# A nanobody against a DUF6504 protein

A leucine on one strand of the target, a DUF6504 domain-containing protein from Actinomycetes, sat where the starting nanobody's CDR2 and CDR3 met. An arginine and two glutamates flanked it, giving this hydrophobic spot a charged rim.

Target sequence: MRRYDEPVEVRAEPLGGPAGEEVGPAQFIWRRRLWRVLEVENRWFETADWWTAPGDDLLAEAEVWRVVAAAGPAALPGVYELARGTTAAGVPDWRLRAVVD

Starting nanobody: QLQLVESGGGLVQAGGSMRLSCAASGFISDYVMGWHRQAPGKQRELVAKIVESYTRYDDSVKGRFTISRDNTKNTVYLQMNSLKVEDTAVYYCAANEYRTLGGFDYWGQGTQVTVSS

Here is the predicted structure of the unmutated complex.
């Protein structure tokens, strides 16, 4: 696993399946290449340490997606972690957090 | 609705080899395909999965088992080499559509693999 903290643009789409109303990453742009999300392996939430945010009783959360993705039709797929935060303006802030495999 | 049928199981001596097949009722090119196994009294566990050219294996089978697929035949294979008694289980073929959150949605009936010492 290699760790990163690089901004990415993410295009989110409804997840597949019969009850697929949740929205998740379908494509992302990283280092000027388009990556296709082939599988969503897992999704979880991580909390920030609240004591570093004075005057705020709520814990900030980052939503982390572990996905299998490939850049282009002939590229070998790899495993990536995409973390979603929210800016002060309420806009999603996606970052590539890790290349897992 | 995708239907999956496993075949190729049976009795094999430890150290032997066996190949399982999973025939699908439709095109599998857009699916994550996998093999799970369940030994008596244990929870079902993922053995191997394949997503396009990406494969992942449980640590207990790495180097011994190989998952592959033939999209033109809508078939998935599990080649099992250097079999051990602890590989004895019912083996299930499973499938999941791309970008679904959660586990596998489609399951076969299973095929028994018994490894004798």

All structures and outcomes here were predicted, not measured. Numbering runs sequentially along each chain rather than by an antibody scheme. Each mutation was made in the reference, the best binder up to that point.

## CDR3 and the acidic rim

If R99F was engineered into this binder, the target was predicted to find it a far looser partner. Arg99 in CDR3 had formed a salt bridge with target Glu13, hydrogen-bonded backbone to backbone with Gly16, and rested against Ala26 and Val37. The variant could not be placed reliably, so I can only infer that the starting design depended on those contacts.

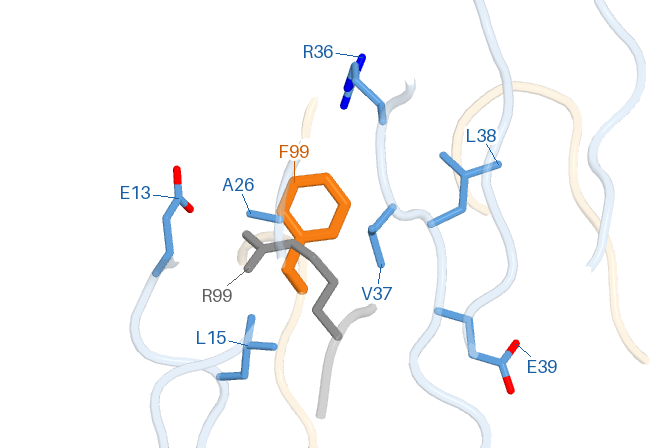
R99F, with the old side chain gray, the new one orange, and target residues including Glu13, Ala26 and Val37 blue. Each close-up shows one of several predicted models, with close polar atoms joined by dashes; some don't hold up in repeat predictions, and the text doesn't count them.

When N96K went into the binder, predicted affinity rose, and this became the reference. Asn96 in CDR3 had no steady partner, whereas lysine reached target Glu39 with a salt bridge and the Val40 backbone with a hydrogen bond. That probably outweighed the loss of a hydrogen bond between binder Tyr54 and target Asp101.

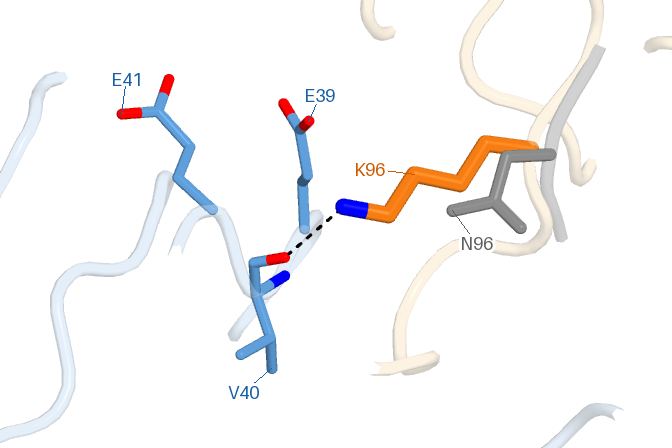
N96K beside target Glu39, Val40 and Glu41.

Under K49R, modelled binding was worse, so Lys49 stayed. This CDR2 lysine paired with both target Glu39 and Glu41, while arginine kept only Glu39. The charge was the same, which suggests that the compact amine fitted between the carboxylates better than a broad guanidinium.

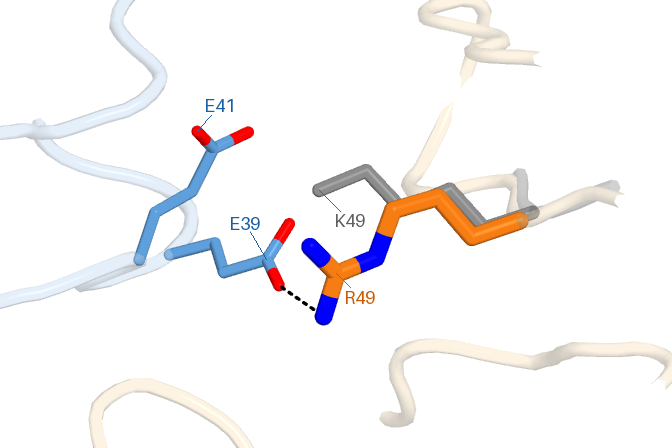
K49R beside target Glu39 and Glu41.

The R56H variant roughly kept its predicted affinity and was not adopted. Arg56 in CDR2 had a salt bridge to target Glu41, and histidine made no lasting contact. Apparently that bridge contributed little, perhaps because binder Lys49 already engaged the same glutamate.

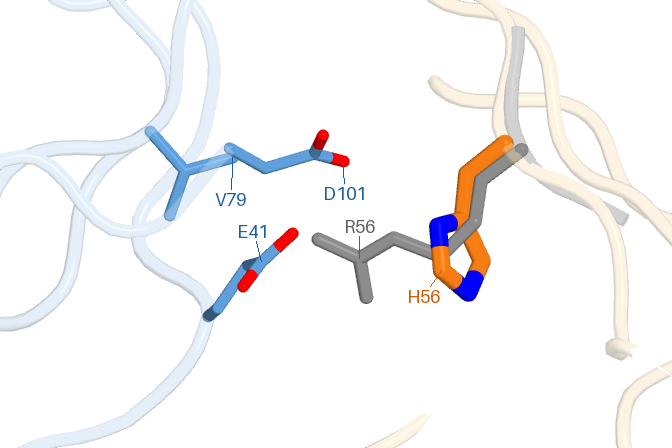
R56H with target Glu41, Val79 and Asp101.

Following E97R, computed binding was enhanced, and the mutation was carried forward. Glu97 in CDR3 had hydrogen-bonded to the backbone of target Gly17. Arginine found no steady partner, though binder Tyr54 regained its bond to target Asp101. Local contacts do not explain the gain, but reversing a negative charge near an acidic surface may have helped.

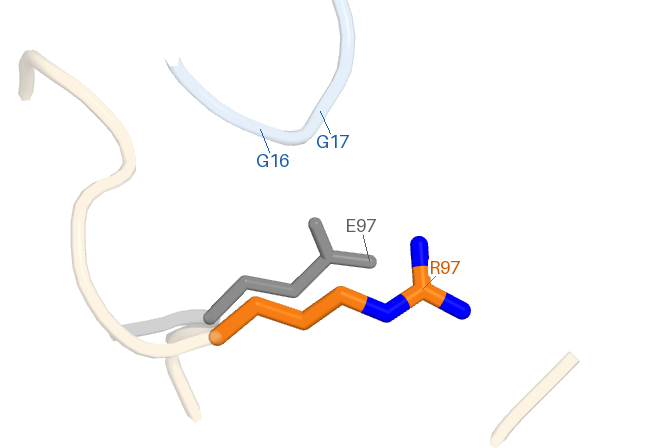
E97R near target Gly16 and Gly17.

## Around target Leu38

If V51I was built in, the target was expected to find the binder a looser partner, so Val51 remained. Either side chain at this CDR2 position touched target Leu38, Glu39 and Val68, but with isoleucine, binder Lys96 lost its bond to the target Val40 backbone. The extra carbon may have nudged the surfaces out of register.

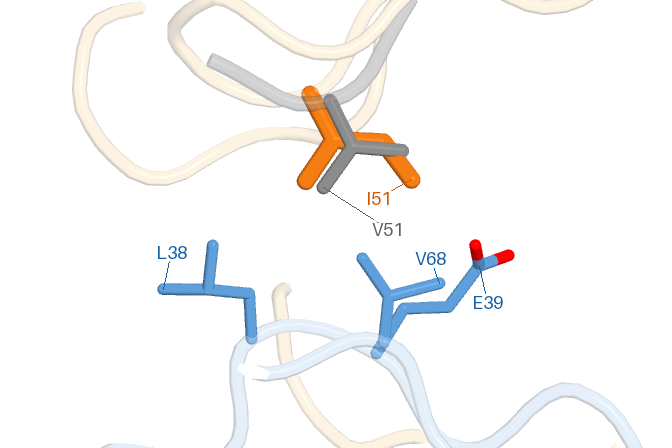
V51I with target Leu38, Glu39 and Val68.

When Y98L was introduced, predicted affinity more or less held, and the reference stood. Tyr98 in CDR3 lay against target Leu38, whereas leucine only grazed Leu38 and Gly16. Binder Val51 also slipped off target Glu39 and Val68. The ring's packing therefore seemed dispensable.

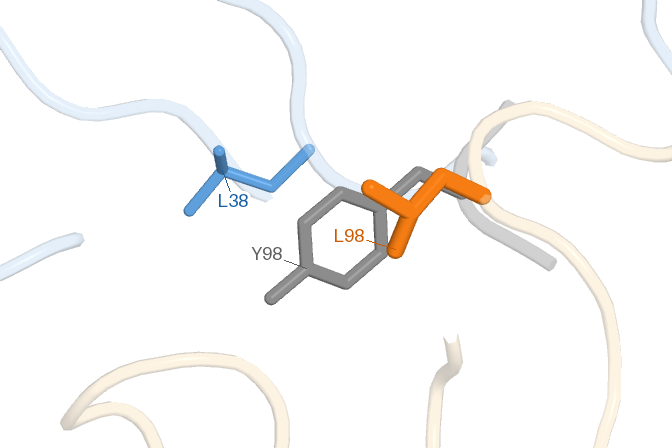
Y98L beside target Leu38.

Under R99Y, modelled binding was better, giving a new reference. By then, binder Arg99 was hydrogen-bonding to the target backbone at Glu13, Pro14, Gly24 and Pro25, and leaning on Ala26 and Val37. Tyrosine kept that packing and spread it to target Glu13, Leu15, Gly24, Pro25 and Val40. It bonded to the backbone of Glu13, Gly24 and Ala26, while its main chain paired with Gly16 and Leu38. The ring probably filled this pocket more completely than a flexible arginine.

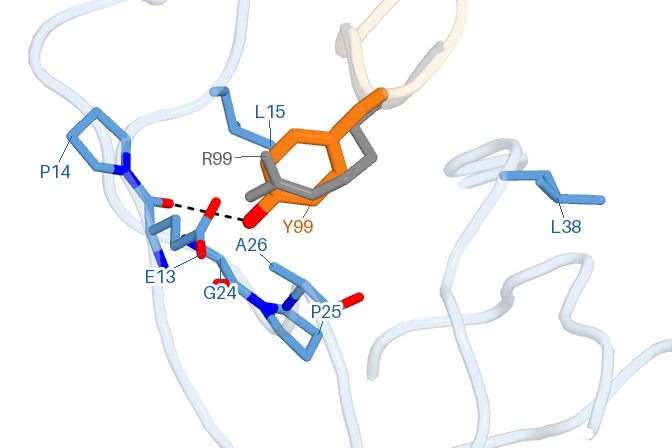
R99Y among target Glu13, Pro14, Leu15, Gly24, Pro25, Ala26 and Leu38.

## The CDR2 flank

The Y54F variant lost a great deal of predicted affinity and was dropped. Both rings at this CDR2 position covered target Val68, Pro77 and Val79, but only tyrosine touched and hydrogen-bonded to Asp101. That points to the hydroxyl, although N96K had improved the design while losing the same bond, so accompanying shifts at binder Val51 and Tyr99 may also have mattered.

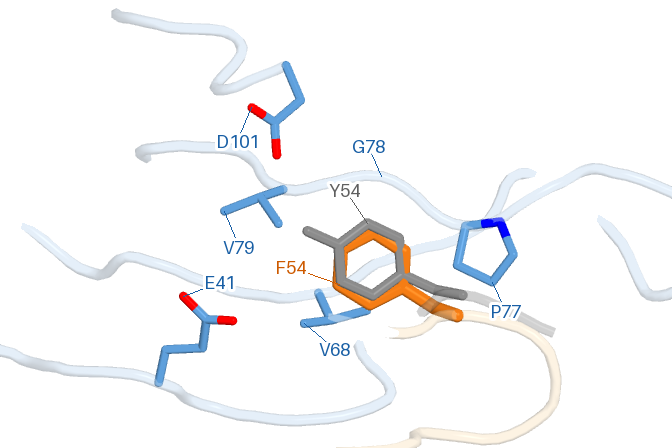
Y54F with target Val68, Pro77, Val79 and Asp101.

Following E52L, computed binding was reduced, and Glu52 was retained. Leucine preserved this CDR2 position's contact with target Leu38 and added Pro77, but gave up the salt bridge to Arg36. The extra hydrophobic contact apparently could not pay for the lost charge pair.

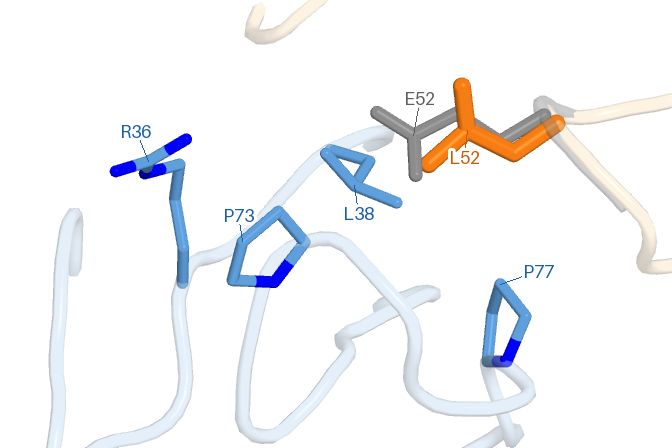
E52L with target Arg36, Leu38, Pro73 and Pro77.

If R56K was engineered in, the target was predicted to find the binder an essentially unchanged partner, and Arg56 stayed. Lysine only brushed target Glu41, where arginine had formed a salt bridge. As with histidine, losing that bridge seemed to cost little.

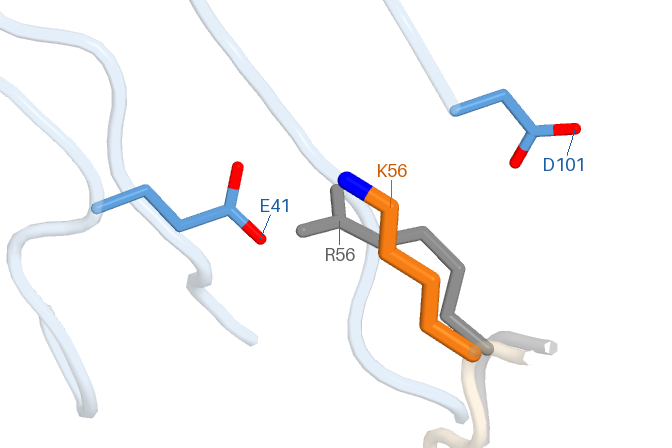
R56K near target Glu41 and Asp101.

## Along the CDR3 loop

When D105P went into the binder, predicted affinity rose, and the proline joined the reference. Neither residue made steady contact with the target, so the contacts offer no explanation. Proline may have stiffened the base of CDR3, or removing another negative charge may have suited the acidic site.

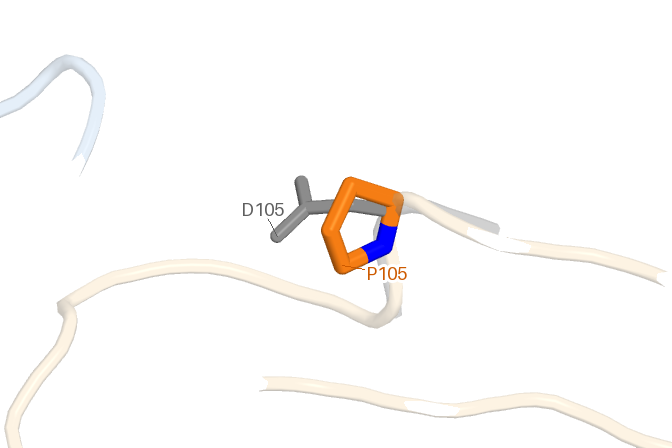
D105P, with no target residue close enough to be drawn.

Under T100K, modelled binding was far worse, so Thr100 was kept. Both residues sat against target Gly16, but binder Tyr99 lost its main-chain bond to that glycine, and binder Lys96 lost its bond to target Val40. I suspect the long side chain unseated CDR3, whatever its positive charge offered.

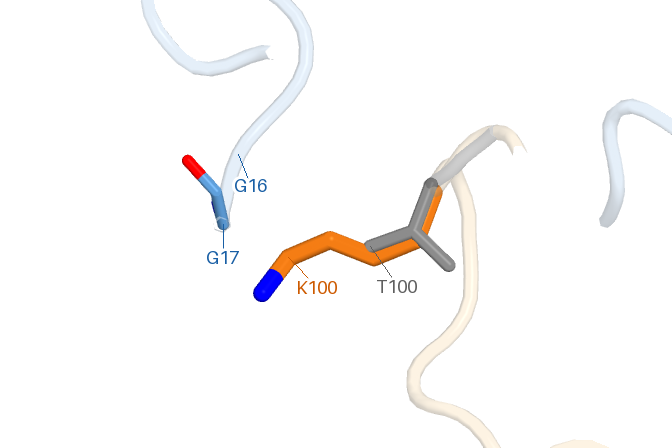
T100K beside target Gly16 and Gly17.

## The glutamate pair and the neighbouring pocket

The K49H variant lost much of its predicted affinity and was set aside. Histidine scarcely reached target Glu39 and Glu41, both of which lysine had bridged. Binder Lys96 also lost its bond to target Val40, and binder Leu101 came away from target Arg43. Being shorter and mostly neutral, histidine was presumably a poorer substitute than arginine, which had saved the Glu39 bridge.

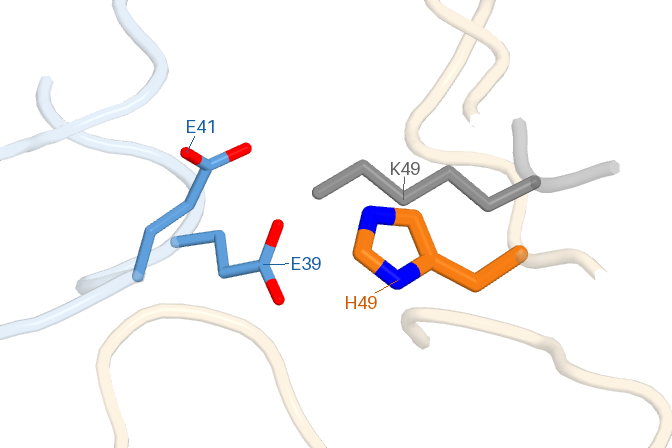
K49H beside target Glu39 and Glu41.

Following R56E, computed binding was reduced, leaving the reference as it was. The salt bridge to target Glu41 gave way to a close approach of like charges, and binder Tyr54 lost hold of target Asp101. Since histidine and lysine had been tolerated, repulsion was a likelier cause than the missing bridge.

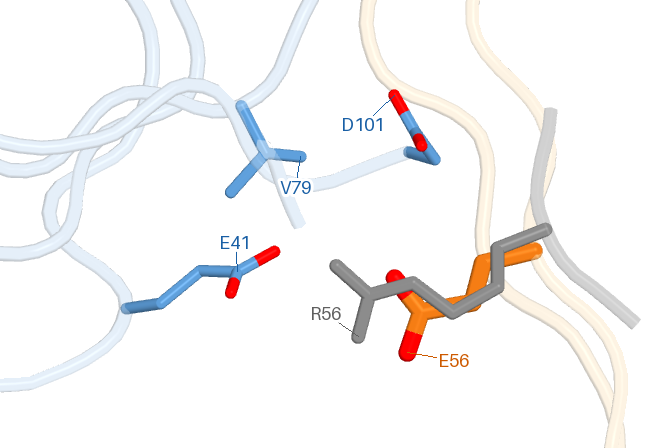
R56E with target Glu41, Val79 and Asp101.

If Y99F was built in, the target was expected to find the binder a tighter partner, and this became the reference. Phenylalanine gave up tyrosine's hydrogen bonds to the target backbone at Glu13 and Gly24, but kept its packing and its main-chain bonds to Gly16 and Leu38, and added contact with Pro14. Perhaps the hydroxyl had not repaid the cost of burying it. Phenylalanine here had fared very badly in the first trial, so its benefit apparently depended on one or more of N96K, E97R and D105P.

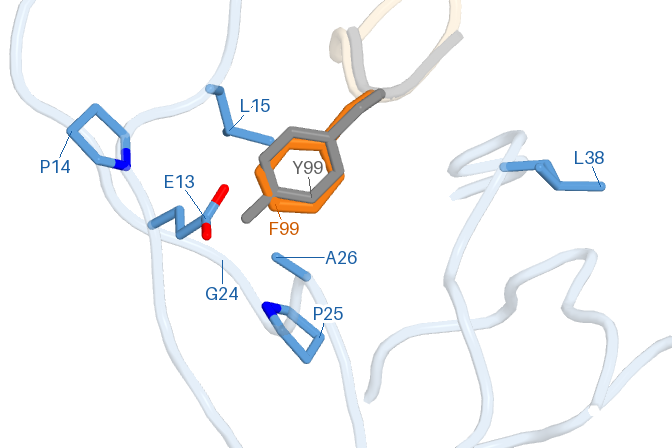
Y99F among target Glu13, Pro14, Leu15, Gly24, Pro25, Ala26 and Leu38.

## The whole interface

The best design carried N96K, E97R, D105P and R99F, the last reached by way of tyrosine. It was predicted to bind far better than the start, with a confidently modelled interface.

Final nanobody: QLQLVESGGGLVQAGGSMRLSCAASGFISDYVMGWHRQAPGKQRELVAKIVESYTRYDDSVKGRFTISRDNTKNTVYLQMNSLKVEDTAVYYCAAKRYFTLGGFPYWGQGTQVTVSS

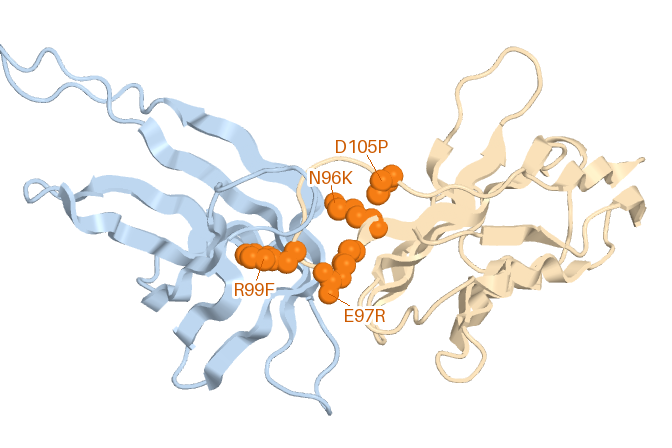
The final complex, with the target pale blue, the binder pale orange, and side chains that differ from the start as orange spheres.

The predictions favor lysines at binder positions 49 and 96, the first spanning target Glu39 and Glu41 and the second holding Glu39 and the Val40 backbone. In CDR2 they favor a small Val51 against target Leu38, an acidic Glu52 opposite target Arg36, and Tyr54 with its hydroxyl toward target Asp101. In CDR3 they favor Arg97 and Pro105 over acidic residues and, in that setting, Phe99 in the pocket lined by target Leu15, Ala26, Val37 and Val40. Binder position 98 tolerated leucine, and 56 tolerated histidine or lysine. The models argue against extra bulk at 51, a long lysine at 100, an acid at 56, and arginine or histidine at 49.